The target is a Bet v I/Major latex protein domain-containing protein from Pentapetalae.

Target sequence: MGVTSYVHESKTVVAPEKMFKALIIDSHNLIPKIAPEGIKNIVFIEGDGSVGSIKQTNFADGGHLKWMKHRIDAIDSEKLYCKYTLIESEPSFQKVECVVYEVKFEASGDGGCVCKMSSEYHSKEGVELEEEEIKKGKDKALGLFKVVEEHLIANPNY

Starting nanobody, numbered sequentially rather than by an antibody scheme: QVQLVETGGGLVQPGGSLRLSCTASGFTFSDYIMNWVRQAPGKGLEWLSGIDDLGGSISYADSVKGRFTISRDNAKNTLYLQMNSLQPDDTAVYFCAREDFPDGLIPSARIDYWGQGTQVTVSS

Predicted structure:
């Protein structure tokens, strides 16, 4: 069982508190509305968003991937920080046991935000992630960040 | 340019078999989840089967489970659908479809490219 980690940064003109709210606190309400082509809904199947809660993302119908479950491991609304783990999917993961994410939103000094995210891939027993798979994961690590950013710019009263 | 080209369709009698192929170009085929989807005359799209990037995870719709087999050959950039025990209600245009999965902060999964389709007609 191996562990492979990546770090990403992304900048936006949107304030850190708004990005944290949209992507972490309110994502289950917001994201299905602004990205319905990829996401049918996001529901808590355990808890209400506090530590230990399990959030299920149900993907849009018509593809191989059906859903994923993430567990909230830590959340700090004052530091704008969240740690959460991808624990299960349908169909089941082939190469990873889990993926641990940490994200923090920091003020950039111009009213905007720097989003710092780390991803920690825990491979299954006897499996090695290849370098090209690692690079591909890095390119996709922020998911729907740009979609959320565009929405918040267009809707400043959010 | 991303291209997906389906071949292998045609006219077949009930109970017959066909093997569809989808040749991919313009992207790294082994990085993507691939799907077969069909559209019968006057009907909406029906997802049939999906296969992950390396072929280890496979899924089927109940309507085709046991009769259809999806496979891929990443060395040939080709997706396959073996269709057995075909019946008239399998008559449709069959599409190869690429599924993009940007995961991470907020994951999503969507079909982002389709082939032109190949016609399958099951008739006596």
């Amino acid at each position: 069982m191996g562990v492979t980690s990546y770090v990403h940064e992304s900048k936006t003109v949107v304030a850190p508190e708004k990005m944290f709210k949209a992507l972490i606190i309110d994502s289950h309400n917001l994201i299905p509305k602004i990205a319905p082509e990829g996401i049918k809904n996001i529901v808590f199947i355990e808890g209400d968003g506090s530590v230990g809660s399990i959030k299920q993302t149900n993907f849009a119908d018509g593809g191989h991937l059906k859903w994923m479950k993430h567990r909230i491991d830590a959340i700090d609304s004052e530091k704008l920080y969240c740690k959460y783990t991808l624990i299960e999917s349908e169909p089941s993961f082939q190469k990873v046991e889990c993926v641990v994410y940490e994200v923090k939103f920091e003020a950039s000094g111009d009213g905007g935000c720097v989003c710092k995210m780390s991803s920690e891939y825990h491979s299954k027993e006897g499996v090695e992630l290849e370098e090209e798979e690692i690079k591909k994961g890095k390119d996709k690590a922020l998911g729907l960040f740009k979609v959320v950013e565009e929405h918040l710019i267009a809707n400043p009263n959010y | 340019q991303v291209q997906l080209v389906e071949t292998g369709g045609g006219l077949v009698q009930p109970g017959g078999s066909l093997r569809l192929s989808c040749t991919a170009s313009g992207f790294t085929f082994s990085d993507y989840i691939m799907n077969w989807v069909r559209q019968a005359p006057g009907k909406g799209l029906e997802w049939l089967s999906g296969i992950d990037d390396l072929g280890g995870s496979i899924s089927y719709a109940d309507s085709v489970k046991g009769r259809f087999t999806i496979s891929r050959d990443n060395a040939k950039n080709t997706l396959y659908l073996q269709m057995n025990s075909l019946q008239p209600d399998d008559t449709a245009v069959y599409f190869c479809a690429r599924e993009d999965f940007p995961d991470g902060l907020i994951p999503s999964a969507r079909i982002d490219y389709w082939g032109q389709g190949t016609q399958v007609t099951v008739s006596s």

All structures and binding outcomes here are computed predictions, with no affinity measurements behind them.

## Step 1: position 99

Mutating E to H at position 99 in CDR3 is expected to reduce affinity. The glutamate hydrogen-bonds to the backbone of target H64 and L65. Histidine still rests against target G63 and H64 but makes neither bond, which probably explains the drop. The starting design remains the parent, the best design so far.

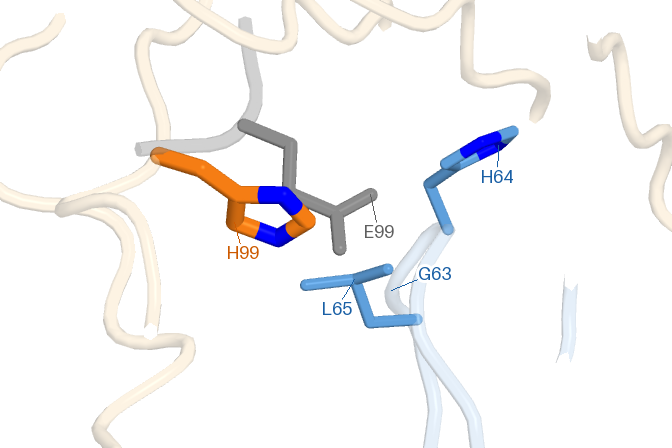
E to H at position 99, with the old side chain gray, the new one orange and target G63, H64 and L65 blue. Only one of the repeated predictions is pictured each time, with dashes for its possible hydrogen bonds; the text goes by what most predictions agree on, which may be fewer bonds.

## Step 2: positions 57 and 99

With S to H at position 57 in CDR2 and E to Q at position 99, predicted affinity decreases sharply. Binder H57 meets target P91 but gives up serine's hydrogen bond to target H64, while binder Q99 only grazes that loop. Both mutations remove bonds to the same loop, so either could be responsible.

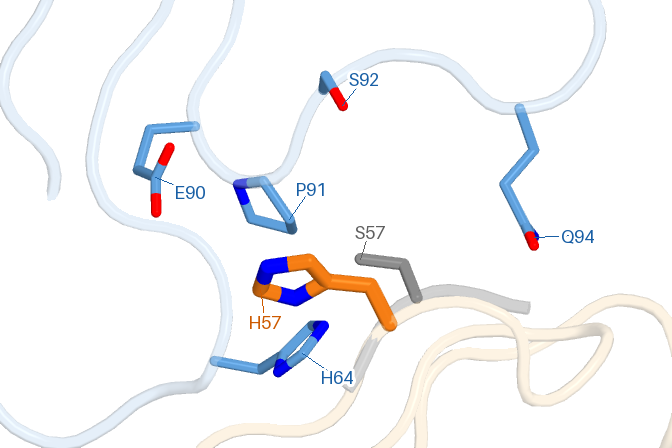
S to H at position 57, near target H64, P91 and Q94.

## Step 3: positions 58 and 99

The pairing of I to L at position 58 and E to I at position 99 underperforms badly in silico. CDR2 residue 58 hardly meets the target in either form. Isoleucine at 99 cannot make side-chain hydrogen bonds and has no lasting contact, and binder N35 and S57 lose their bonds to target H64 too. Disruption of this polar network is the likely cause.

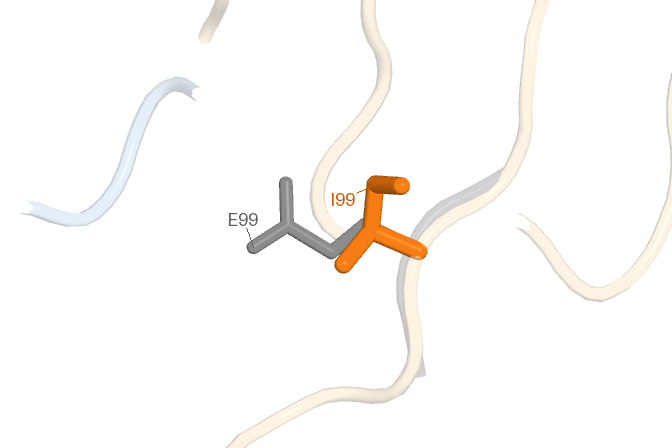
E to I at position 99, with the old binder overlaid on the new pose and no target residue near enough to draw.

## Step 4: positions 59 and 104

Predicted affinity decreases with S to N at position 59 and G to L at position 104. The CDR3 leucine gains contact with target A141, but the longer asparagine in CDR2 loses serine's hydrogen bond to target H64. The lost bond may outweigh the added packing, though the effects are not separated.

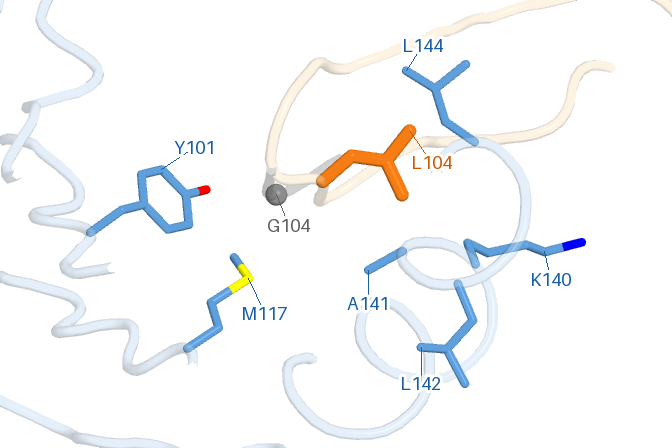
G to L at position 104, among target Y101, M117 and A141.

## Step 5: position 55

Changing G to L at position 55 is expected to enhance affinity. Where glycine had no stable contact, this CDR2 leucine settles against target F93, V96 and Y121, and its backbone hydrogen-bonds to that of target Q94 and K95. Binder D53 and G56 gain backbone bonds as well. Covering a hydrophobic patch seems to help bring the two loops together. This design becomes the parent.

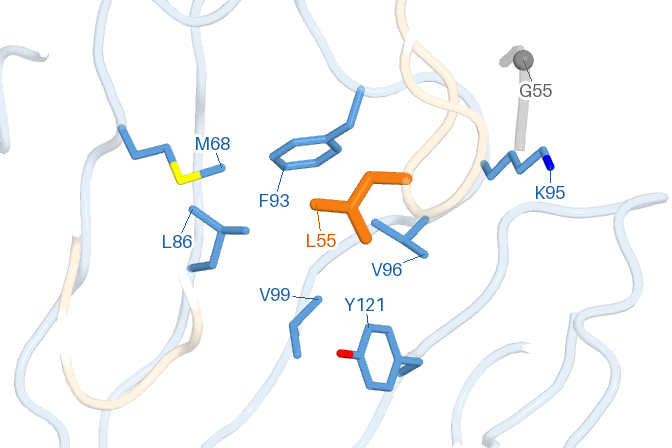
G to L at position 55, with the old binder overlaid on the new pose, near target F93, K95, V96 and Y121.

## Step 6: positions 52 and 59

A variant with D to G at position 52 and S to I at position 59 underperforms the new parent in silico. Binder residue 52 is marginal to the interface either way. Isoleucine at 59 keeps the contact with target P91 but has no hydroxyl to bond to target H64, and two CDR2 backbone bonds to target K95 also disappear. Either loss could contribute.

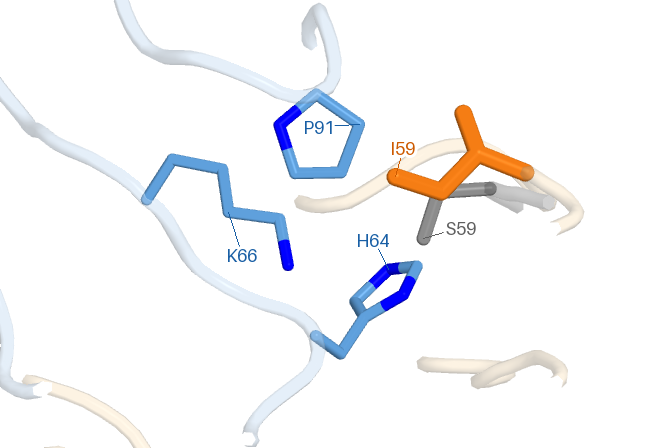
S to I at position 59, beside target H64, K66 and P91.

## Step 7: positions 51 and 110

Mutating I to N at position 51 and R to S at position 110 leaves predicted affinity about the same. Binder residue 51 only brushes target H64 before and after. Serine at 110 gives up the salt bridge to target E37, which suggests that this charge pair is dispensable here. Neither mutation is kept.

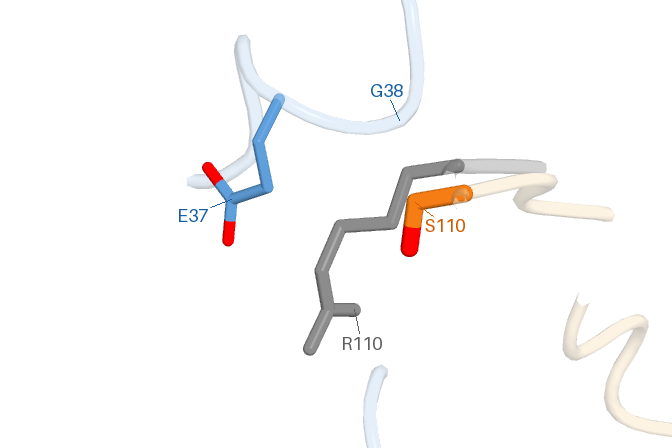
R to S at position 110, beside target E37 and G38.

## Step 8: position 105

Changing L to E at position 105 makes little difference in silico. This CDR3 residue trades hydrophobic contacts with target L23 and V103 for one with M117, while its backbone bond to target Y84 survives. A charge among nonpolar residues is usually costly, and the contacts do not explain the tolerance. The parent keeps leucine.

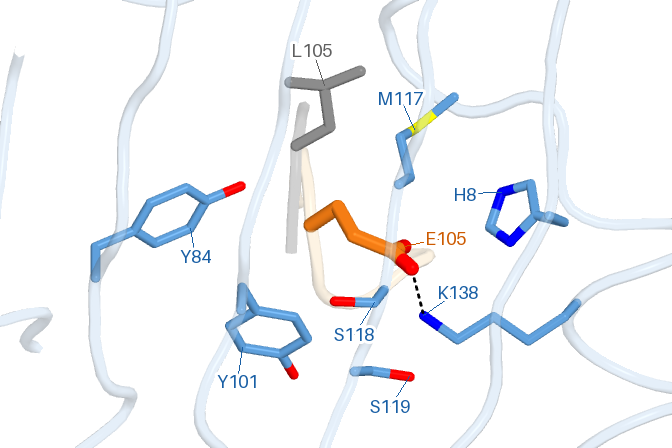
L to E at position 105, near target Y84, Y101 and M117.

## Step 9: positions 101 and 103

Predicted affinity holds roughly level with F to L at position 101 and D to I at position 103. These CDR3 residues lose their packing against target M68 and A141, respectively. A new bond from the backbone of binder G104 to target Y101 may compensate. The parent is unchanged.

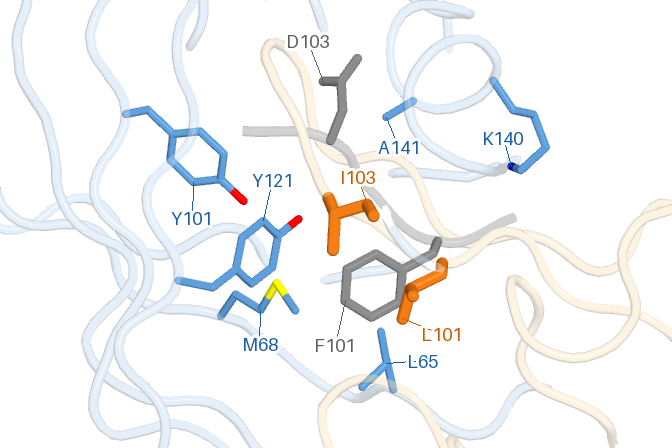
D to I at position 103 and F to L at position 101, near target M68, Y101, K140 and A141.

## Step 10: positions 54 and 55

Together, L to V at position 54 and L to E at position 55 are expected to reduce affinity. The shorter valine no longer reaches target I134. Glutamate preserves the backbone bonds and the contacts with target F93 and V96, but loses Y121. A carboxylate probably suits this patch less than leucine does, although the valine may share the cost.

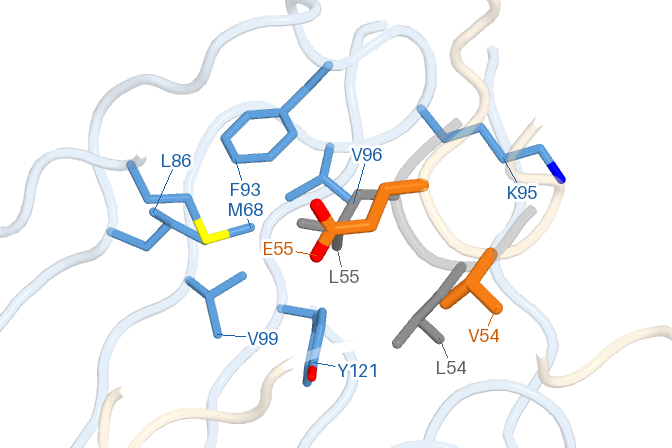
L to E at position 55 and L to V at position 54, near target F93, K95, V96 and Y121.

## Step 11: positions 56 and 102

With G to A at position 56 and P to F at position 102, the design outperforms the parent in silico. Alanine keeps the backbone bond to target Q94 and adds packing against K95. Proline lay against target F59, L65 and M68, whereas phenylalanine meets K140 and G143 instead. Either new contact could supply the gain, and both mutations carry forward.

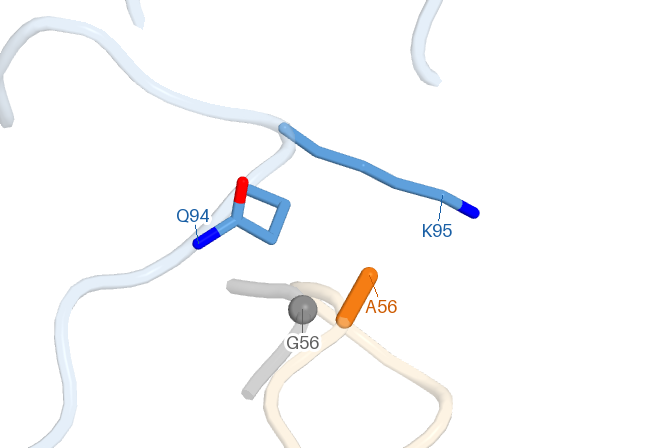
G to A at position 56, beside target Q94 and K95.

## Step 12: positions 99 and 108

Predicted affinity decreases after E to Q at position 99 and S to Y at position 108. Tyrosine adds target A35 and L144 to serine's contacts with G38 and I39. Glutamine retains the bond to the backbone of target H64 but loses the one to L65. That incomplete anchoring is a plausible cause, though a penalty from the bulky tyrosine cannot be excluded.

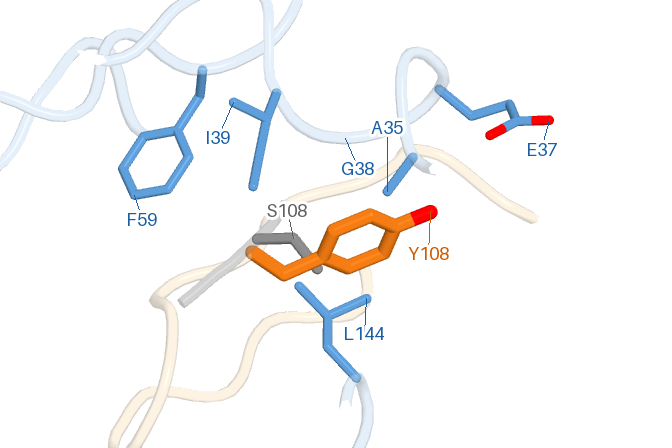
S to Y at position 108, among target A35, G38, I39 and L144.

## Step 13: positions 107 and 109

Combining P to A at position 107 with A to S at position 109 is expected to enhance affinity. Binder residue 107 stays against target F59 and exchanges M68 and H70 for T57. Serine at 109 reproduces alanine's backbone bond to target G38 and its packing against F59 and L65.

Elsewhere, binder D100 gains a salt bridge and F101 a backbone bond, both to target K136, while CDR2 loses two backbone bonds. Removing the proline ring may let CDR3 settle differently, but neither mutation is tested alone. Both join the parent.

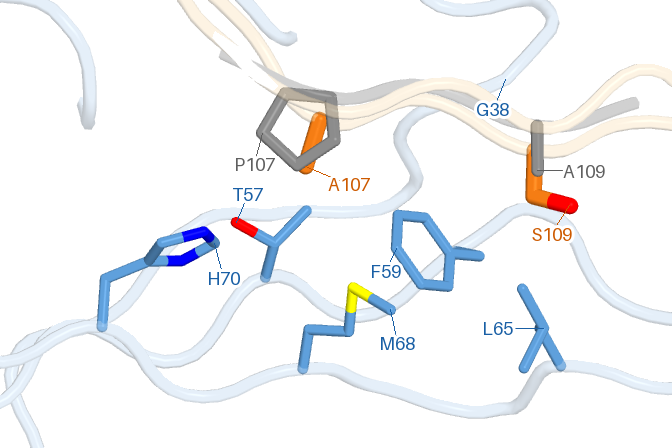
A to S at position 109 and P to A at position 107, near target G38, T57, F59 and L65.

## Step 14: positions 99 and 110

The variant carrying E to V at position 99 and R to K at position 110 underperforms in silico. Lysine preserves the salt bridge to target E37. Nonpolar valine forfeits the bonds to the backbone of target H64 and L65, and binder N35 loses its bond to that loop too, making position 99 the likelier cause.

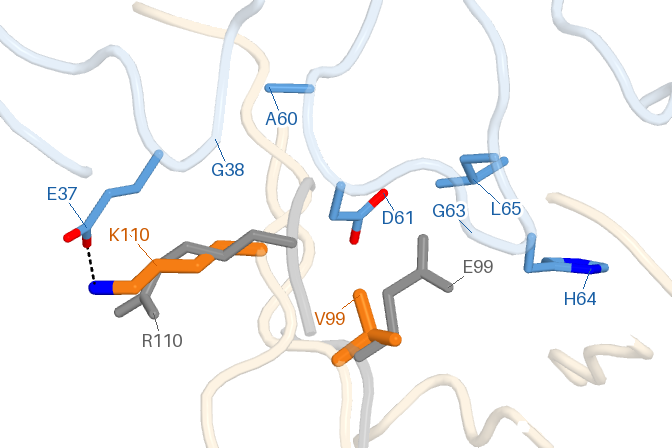
R to K at position 110 and E to V at position 99, near target E37, D61, H64 and L65.

## Step 15: position 107

On mutating A to V at position 107, predicted affinity decreases. Valine touches more of the target, adding M68 and H70 to T57 and F59. However, binder D100 and F101 lose their links to target K136. The branched side chain may shift CDR3, buying local packing at the expense of polar contacts elsewhere.

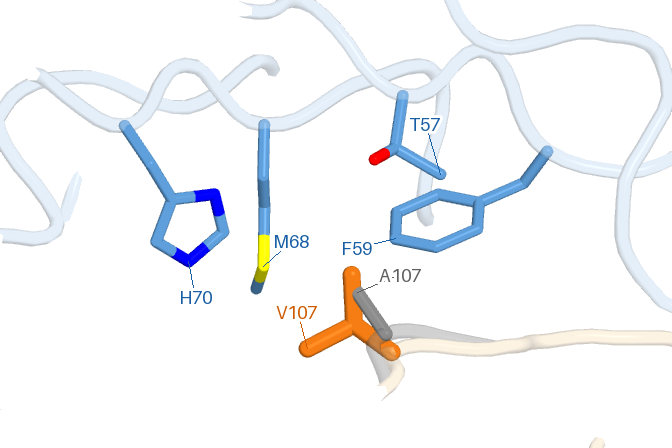
A to V at position 107, among target T57, F59, M68 and H70.

## Step 16: positions 100 and 109

Changing D to Y at position 100 and S to Q at position 109 is expected to reduce affinity greatly. Tyrosine hydrogen-bonds to the backbone of target K140 but cannot replace the salt bridge to K136. The larger glutamine keeps contact with target F59 while losing L65 and the backbone bond to G38. CDR3 thus loses two attachments, and both may matter.

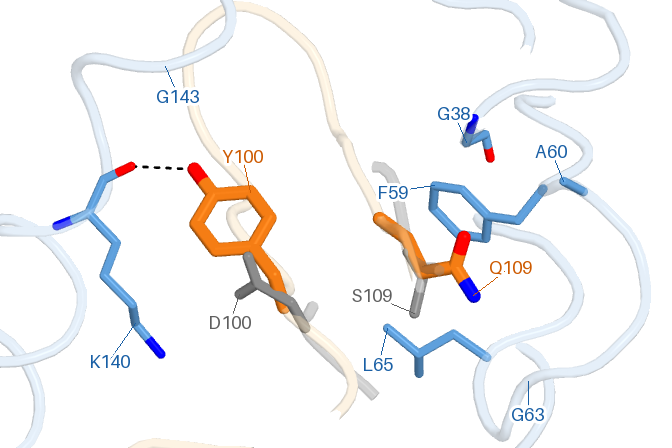
S to Q at position 109 and D to Y at position 100, near target G38, F59, L65 and K140.

## Step 17: position 55

With L to F at position 55, the design roughly matches the parent in silico. Both residues lie against target F93 and make a backbone bond to target Q94, so the aromatic ring appears to add nothing. Leucine stays.

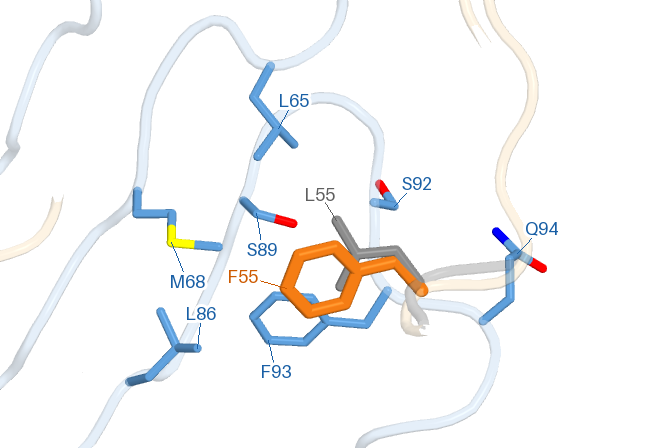
L to F at position 55, near target L86, F93 and Q94.

## Step 18: position 31

Predicted affinity is essentially unchanged by D to E at position 31 in CDR1. The longer side chain reaches target K136, which aspartate only skims in the parent, but also approaches the negative charge of target D139. The two effects may cancel, and the mutation is dropped.

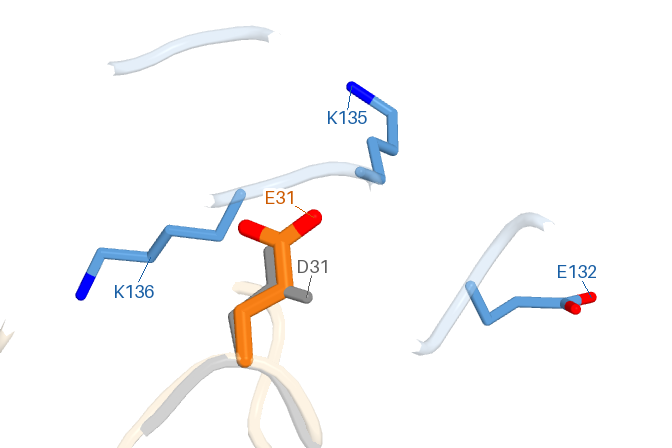
D to E at position 31, near target E132, K135 and K136.

## The resulting design

The best design comes from step 13 and far outperforms the start in silico. Its new residues are L55, A56, F102, A107 and S109.

Final sequence: QVQLVETGGGLVQPGGSLRLSCTASGFTFSDYIMNWVRQAPGKGLEWLSGIDDLLASISYADSVKGRFTISRDNAKNTLYLQMNSLQPDDTAVYFCAREDFFDGLIASSRIDYWGQGTQVTVSS

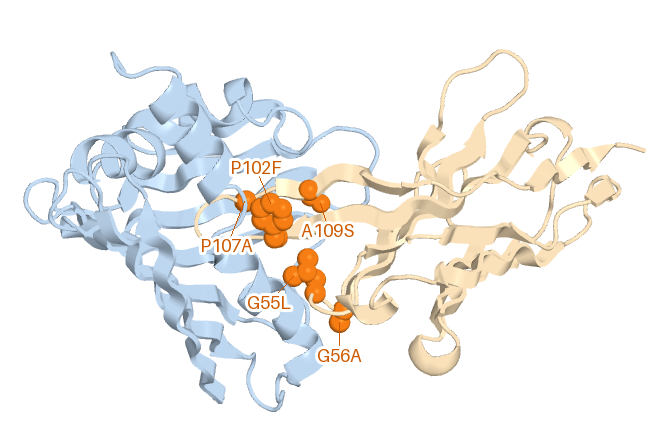
The whole final complex, with the target pale blue, the binder pale orange and the side chains that differ from the start as orange spheres.

## What the predictions favor

The predictions favor a polar network around target H64 and L65, supplied by binder N35, S57, S59, E99 and the G50 backbone, with I33 and W47 packed alongside. Glutamate at 99 has the strongest support: every variant replacing it underperforms, although only histidine is tested alone. Variants replacing either serine also fall behind, always with a second mutation present.

In CDR2, the models favor a hydrophobic residue at 55 against target F93, with leucine and phenylalanine about equal. In CDR3, they favor small residues at 107 and 109 beside target F59, and probably aspartate at 100 facing target K136. Binder A56 with F102, and A107 with S109, earn their places as pairs. Binder positions 31 and 105 tolerate the substitutions tried, as do 51 with 110 and 101 with 103.

On these predictions, avoid removing hydrogen bonds to the target's H64 loop or enlarging alanine at binder position 107, and be wary of charge at 55 or bulk at 109. Extra contact at one residue can come with lower predicted affinity when hydrogen bonds or salt bridges are lost elsewhere.